# Tuning an antibody against a fungal reductase

The starting design is an antibody Fv that sits across a loop, a strand and neighbouring helices of 3-oxoacyl-[acyl-carrier-protein] reductase from Moniliophthora roreri.

Target sequence, possibly a single domain: MSESGIALVTGAGQGIGRAIAIQLARDGFDVALNDIPLNSDKLNAVCEEVKSIGRKSAMFLGDVSAEEDVKAMVEGVVKEWGELNVMVANAGIAKYAPITESTPPTLPLFYLPRR

Starting design: VH: EVQLVESGGGLIQPGGSLRLSCAASGLTLDNLFMSWVRQAPGKGLEWVSVIVTDEKINYADSVKGRFTISRDNSKNTLYLQMNSLRAEDTAVYYCARLGFVSHSWGQGTLVTVSS VL: DIQMTQSPSSLSASVGDRVTITCQASQDIFYALNWYQQKPGKAPKLLIYDASRLHTGVPSRFSGSGSGTDFTFTISSLQPEDIATYYCQQLHSTTSTFGQGTRLEIK

The two are predicted to dock like this:
Amino acid sequence: MSESGIALVTGAGQGIGRAIAIQLARDGFDVALNDIPLNSDKLNAVCEEVKSIGRKSAMFLGDVSAEEDVKAMVEGVVKEWGELNVMVANAGIAKYAPITESTPPTLPLFYLPRR
Amino acid sequence: EVQLVESGGGLIQPGGSLRLSCAASGLTLDNLFMSWVRQAPGKGLEWVSVIVTDEKINYADSVKGRFTISRDNSKNTLYLQMNSLRAEDTAVYYCARLGFVSHSWGQGTLVTVSS
Amino acid sequence: DIQMTQSPSSLSASVGDRVTITCQASQDIFYALNWYQQKPGKAPKLLIYDASRLHTGVPSRFSGSGSGTDFTFTISSLQPEDIATYYCQQLHSTTSTFGQGTRLEIK
Repeated sequence: MSESGIALVTGAGQGIGRAIAIQLARDGFDVALNDIPLNSDKLNAVCEEVKSIGRKSAMFLGDVSAEEDVKAMVEGVVKEWGELNVMVANAGIAKYAPITESTPPTLPLFYLPRR
Repeated sequence: EVQLVESGGGLIQPGGSLRLSCAASGLTLDNLFMSWVRQAPGKGLEWVSVIVTDEKINYADSVKGRFTISRDNSKNTLYLQMNSLRAEDTAVYYCARLGFVSHSWGQGTLVTVSS
Repeated sequence: DIQMTQSPSSLSASVGDRVTITCQASQDIFYALNWYQQKPGKAPKLLIYDASRLHTGVPSRFSGSGSGTDFTFTISSLQPEDIATYYCQQLHSTTSTFGQGTRLEIK
């Protein structure tokens, strides 16, 4: 059980995405990590780093640059982990938005700017 | 709607060269994970190449050094330059967008390599 | 490269039968596996993504399961329109390799 909730970070294998994933883990979030398959080795390293901090983590590989891809990824995290409290996308800034298990995920999406 | 249209296939002798084009509409190729996949007649699907950025490209071992994937964002077109063609390169070549769930495939263009 | 070994290479079954196809990856690919249906002369169609999730519009008789190296695709009650070749594909690495395919026919 996470102390702070469950976060999803896209583009998490390197750069700002990696840094945010690690900081969320330090803040007590369990962190689902997405990146494209090209970055799978880097993403796995981040996944292991989150686990070494003592939080749950898992990799969700795929290109989520289209809106329907992002929606499918979010739905998958909610299905597997029960909830999603924070999302940091490649094009936006994260903001906390609670969701319940009994409703479809209607999560305000916050994106970091693309590179 | 999204359309991917391949062209440039045809009959060529071994050792020859062809350039395949994939014109995209309803989808902007810039910053998308784009692939070439081929299928020899009566055989299975074979991944050929992927481009994420001009600097992040990968190839199947069977084509490495002979094929070059590229794209021209101003023309919204993906290319596959095929050099030193061999009989085993005979296949239908598909241009594909293979996102997490957002999938688009062209109709394919046939390349036949024979004497 | 990650090799995908798909079994069987061909299969005949009757309408209403339960059909099972397997894929084995040469290394741990977590859940990064898709299943495709391809009919002659057509591009492949995505059925299952992320090992077990049904793509939009795909009938519920199709399912997928597994993780790591061993994956299973199931048709719970075979229908005549399911005649096709089925492929798995790993998406764990940039060399997103396919299994060799399973040709499914109706007896």

All structures and binding outcomes here come from computation, not measurement. Numbering runs sequentially along each chain, following no antibody scheme. Binder residues are marked heavy or light; all others belong to the target.

In CDR-H3, heavy R97 forms salt bridges with target D63 and D69, while heavy F100 lies against G62, D69, A72 and M73. Heavy F33 and heavy K56 reach the loop at P37 and L38, and the light chain meets L38, S40, M59 and L61. Each variant is built from, and compared with, the best design so far, called the template.

## 1. What does heavy V101A + light H92Y do?

The pair is expected to reduce affinity. In the template, heavy V101 in CDR-H3 rests on target E68, D69 and A72, while light H92 in CDR-L3 touches L61 and makes a backbone hydrogen bond with S40. The variant shrinks one side chain and enlarges the other, but it cannot be placed reliably, and neither change can be blamed alone.

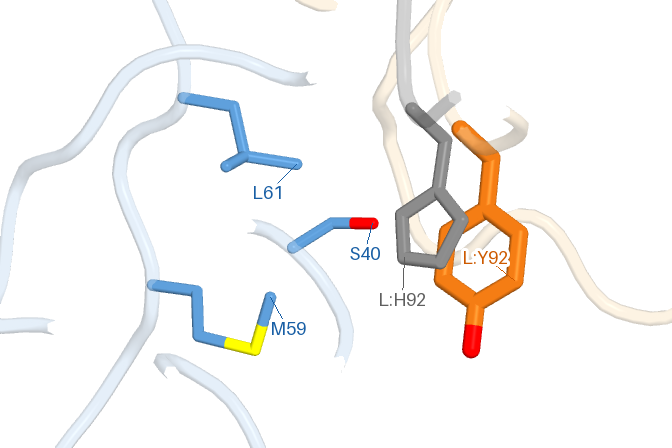
Light H92Y overlaid on the template pose near S40, M59 and L61, with the old side chain gray, the new one orange and target residues blue. Dashes in these pictures mark polar contacts in a single prediction; some don't hold up in repeat predictions, and the text doesn't count them.

## 2. How does heavy V101K fare beside an acidic helix?

Reduced affinity is expected. Lysine might seem a natural partner for target E68 and D69, but it replaces a compact, branched group that fits against the helix. Losing that fit may outweigh any charge attraction, though there is no dependable structure to check.

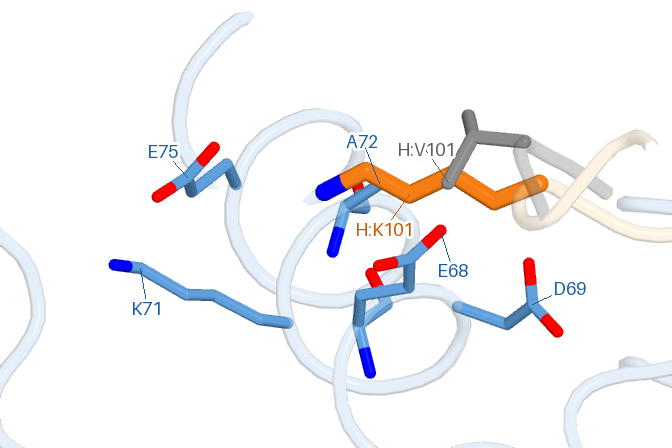
Heavy V101K on the template pose, near target E68, D69 and A72.

## 3. Does one hydroxyl matter in heavy F100Y?

It is expected to enhance affinity greatly, and this variant becomes the template. Tyrosine keeps the same CDR-H3 contacts with G62, D69, A72 and M73, along with backbone hydrogen bonds to D63 and D69. Elsewhere, heavy F33 and heavy V50 gain L38, while light H92 loses L61. No new hydrogen bond appears for the hydroxyl, so the contacts leave the size of the gain unexplained.

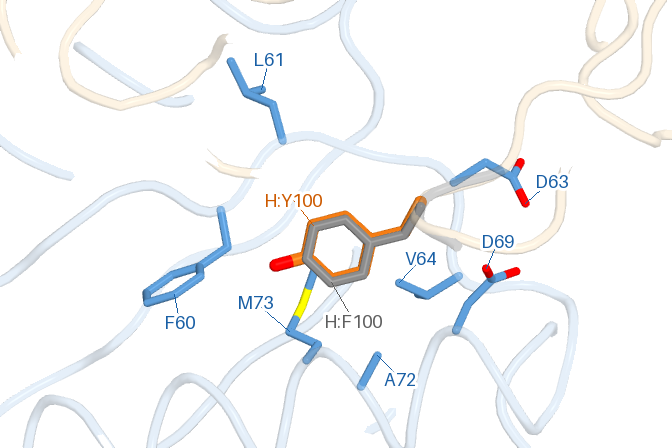
Heavy F100Y among target D63, D69, A72 and M73.

## 4. What follows from heavy Y100D + light T94K?

These changes are expected to reduce affinity sharply. Aspartate removes the ring lying against A72 and M73, and lysine puts a charge where CDR-L3 touches L38. Both plausibly mismatch nonpolar surfaces, but no clear binding mode emerges and their effects cannot be separated.

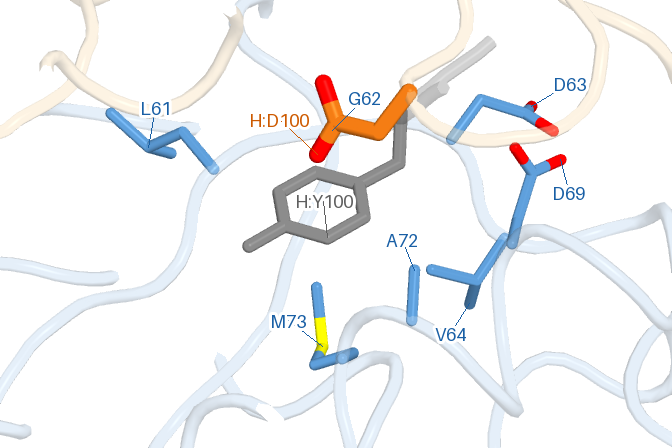
Heavy Y100D on the template pose, near target D63, D69, A72 and M73.

## 5. What about heavy V101A alone?

On its own, it is expected to reduce affinity. Alanine retains the backbone hydrogen bond to D69 but gives up valine's packing against E68, D69 and A72. Contacts also shift around L38 and D63. The two missing methyl groups probably help seat CDR-H3 on the helix.

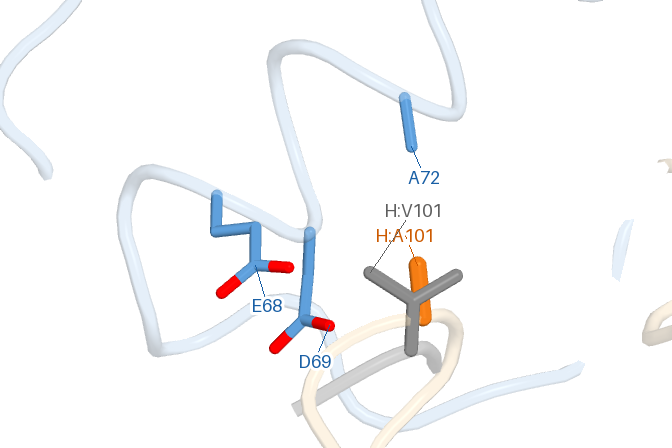
Heavy V101A beside target E68, D69 and A72.

## 6. How does heavy N31T play out in CDR-H1?

The prediction is reduced affinity. Asparagine has no lasting target contact, and threonine only grazes S65 and R115. However, nearby heavy F33 loses P37 and L38, and heavy V50 loses L38, although heavy K56 gains it. The cost may therefore be indirect, arising from how the loop sits.

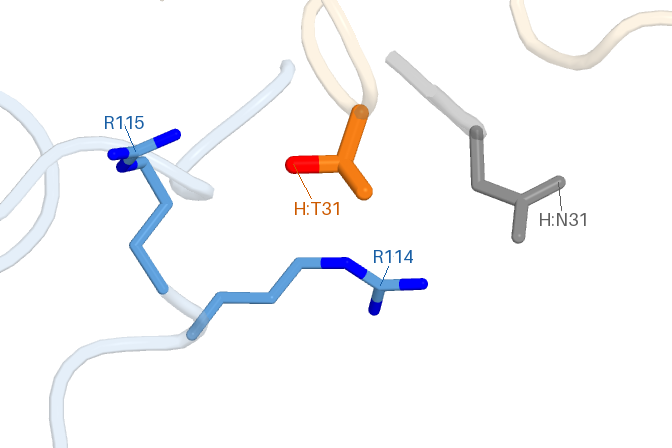
Heavy N31T with target R114 and R115.

## 7. What happens when heavy G99D adds a side chain?

A large reduction in affinity is expected. This CDR-H3 glycine lies just within reach of D63 and D69, so aspartate would bring bulk and negative charge beside two carboxylates. Repulsion or loop strain is a reasonable inference, although the variant has no trustworthy pose.

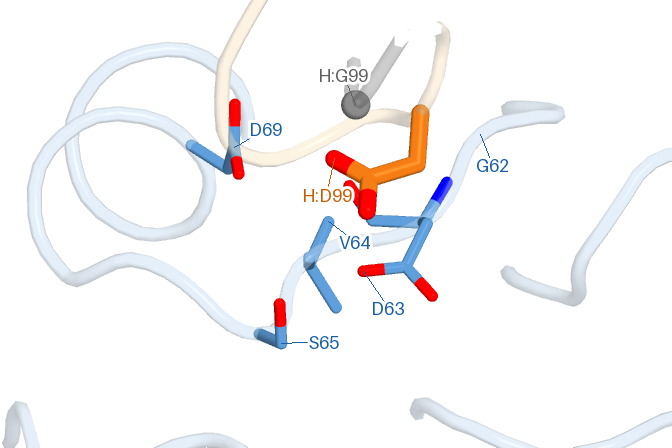
Heavy G99D on the template pose, near target D63, S65 and D69.

## 8. What does light H92Y do by itself?

This change is expected to enhance affinity and joins the template. Tyrosine keeps the backbone hydrogen bond with S40, settles against S40 and L61, and adds a hydrogen bond to D41. Light T94 gains P37, while the heavy chain sheds some contacts with I36 and L38.

The longer aromatic side chain seems suited to a patch offering both a nonpolar surface and an acceptor. In hindsight, heavy V101A is the likelier liability in the first variant, though the template differs.

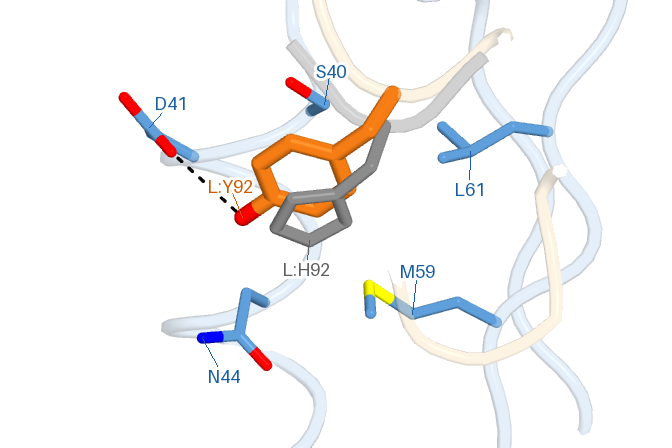
Light H92Y near target S40, D41 and L61.

## 9. How much difference does heavy R97K + heavy G99S make?

Together they are expected to reduce affinity greatly, and no reliable pose remains. Lysine keeps the charge but lacks arginine's broad guanidinium group, which bridges D63 and D69. Serine adds bulk beside the same acids and may restrict the CDR-H3 backbone. Either change, or both, could be responsible.

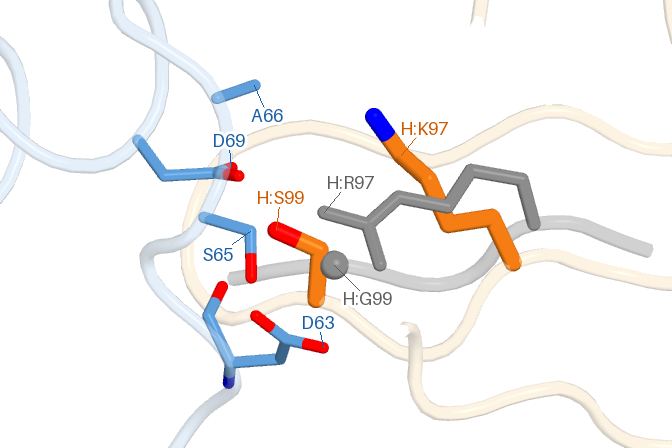
Heavy R97K + heavy G99S on the template pose, near target D63, S65 and D69.

## 10. Where does heavy V52Y + light Y31K lead?

Enhanced affinity is expected, and both changes pass into the template. In CDR-H2, valine touches only I36, whereas tyrosine spans I36 and L38. Heavy F33 also gains I36, while light T94 loses P37. Light position 31, in CDR-L1, makes no persistent contact before or after. Broader coverage of the nonpolar loop is an appealing explanation, but neither change is tested alone.

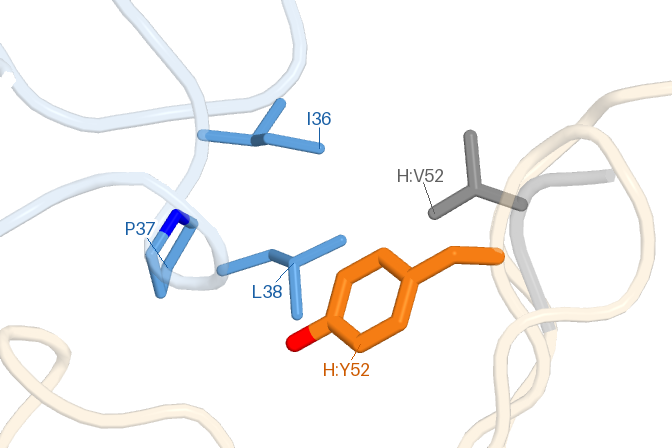
Heavy V52Y beside target I36, P37 and L38.

## 11. What comes of the charges in heavy N31E + heavy V101K?

They are expected to reduce affinity steeply, and the variant cannot be positioned with confidence. Lysine again replaces the valine resting on E68 and A72, while glutamate replaces an asparagine with no stable target partner. Single changes at both positions have already fared poorly, so both may contribute.

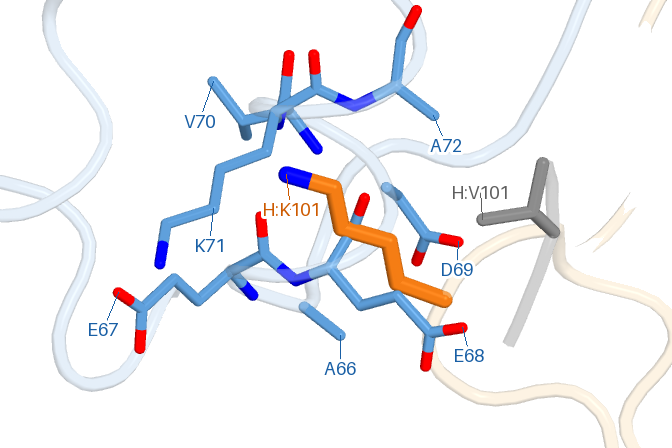
Heavy V101K on the template pose, with target E68, D69 and A72.

## 12. How does light Y49R + light S93G compare?

This variant is expected to reduce affinity. Framework residue light Y49 leans on A72, whereas arginine finds no steady partner. In CDR-L3, serine only brushes P37; glycine gains a backbone hydrogen bond with S40, but neighbouring light Y92 loses its bonds to S40 and D41. Light F30 also leaves M59. A few new heavy-chain contacts apparently fail to compensate, and each change's share is unknown.

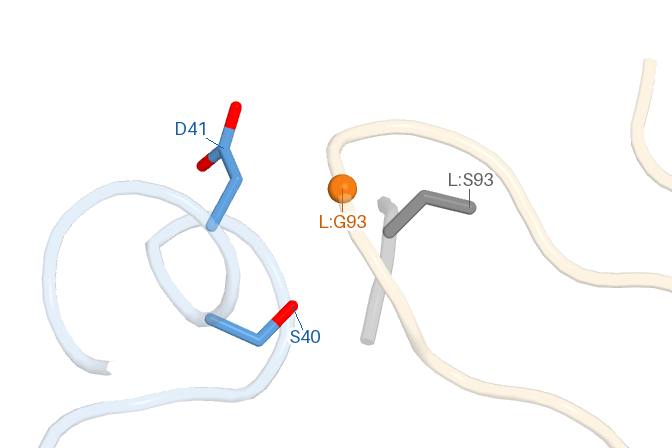
Light S93G near target S40 and D41, with the template overlaid on the new pose.

## 13. What is the effect of light R53H in CDR-L2?

Affinity is expected to stay about the same, so the template keeps arginine. That residue skims A72, E75, G76 and K79, while histidine sits against G76, K79 and E80 and hydrogen-bonds to E80. Heavy Y100 and light Y49 gain contacts too. The structure does not explain why these additions bring no predicted benefit.

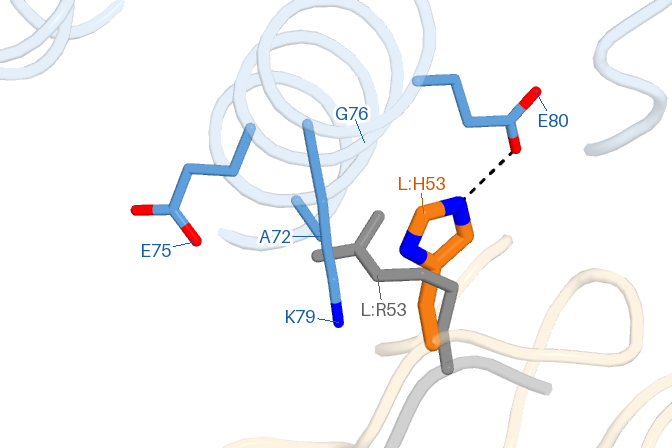
Light R53H beside target G76, K79 and E80.

## 14. And what of heavy S102N in CDR-H3?

Expected affinity is essentially unchanged, and serine stays. Asparagine preserves the backbone hydrogen bond to D69 but trades serine's side-chain bond to that residue for packing against A66 and E68. The gain and loss may roughly cancel.

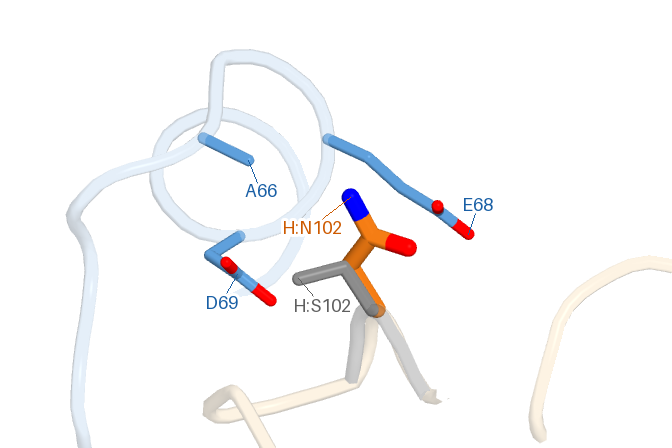
Heavy S102N near target A66, E68 and D69.

## 15. What happens with heavy Y52I + light Y92F?

Replacing both tyrosines is expected to reduce affinity. Isoleucine still reaches I36 and L38, and phenylalanine retains the contacts with S40 and L61, but the hydrogen bond to D41 disappears with the hydroxyl. New contacts from heavy V101 to D69 and light T94 to P37 apparently do not make up the difference. The lost bond is a plausible cause, though the smaller heavy-chain residue may also matter.

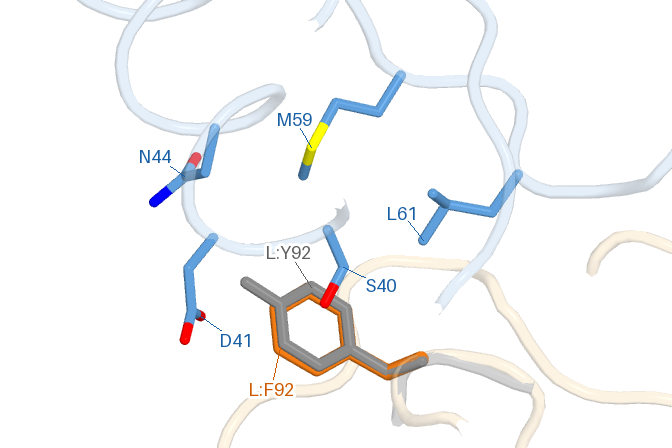
Light Y92F near target S40, D41 and L61.

## What does this target want from a binder?

The best design is variant 10, which carries heavy V52Y + heavy F100Y + light Y31K + light H92Y. Its interface is modelled with confidence, and these changes together are expected to enhance affinity greatly over the start.

Final design: VH: EVQLVESGGGLIQPGGSLRLSCAASGLTLDNLFMSWVRQAPGKGLEWVSVIYTDEKINYADSVKGRFTISRDNSKNTLYLQMNSLRAEDTAVYYCARLGYVSHSWGQGTLVTVSS VL: DIQMTQSPSSLSASVGDRVTITCQASQDIFKALNWYQQKPGKAPKLLIYDASRLHTGVPSRFSGSGSGTDFTFTISSLQPEDIATYYCQQLYSTTSTFGQGTRLEIK

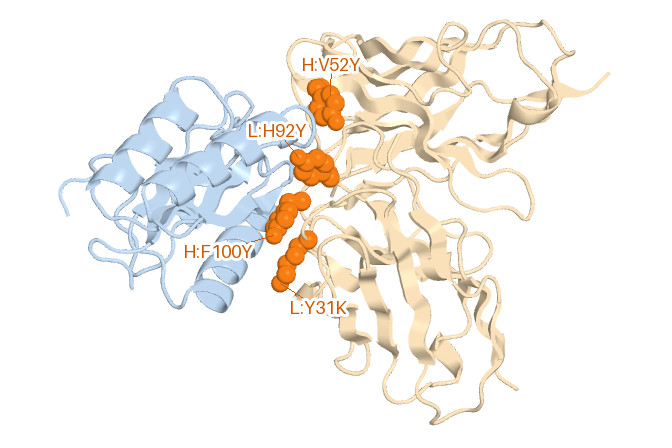
The final complex, with the target pale blue, the binder pale orange and side chains that differ from the start as orange spheres.

The predictions favor a CDR-H3 fitted closely around target D63 and D69. That means arginine at heavy 97 to bridge the acids, glycine at heavy 99, tyrosine at heavy 100 against A72 and M73, and compact, branched valine at heavy 101. Heavy 102 accepts serine or asparagine.

Around this core, they favor tyrosine at light 92, where it can both cover L61 and bond to D41. Heavy F33 and heavy Y52 supply aromatic cover for the loop bearing I36 and L38, although support for heavy Y52 comes only from paired changes. Light 53 tolerates arginine or histidine.

The predictions disfavor adding charge at heavy 99 or 101, trimming heavy V101, and replacing heavy N31 with threonine. Paired changes also argue, less directly, against charged replacements for heavy Y100, light Y49 and light T94. Even beside this target's acids, a close fit appears to count for more than extra positive charge.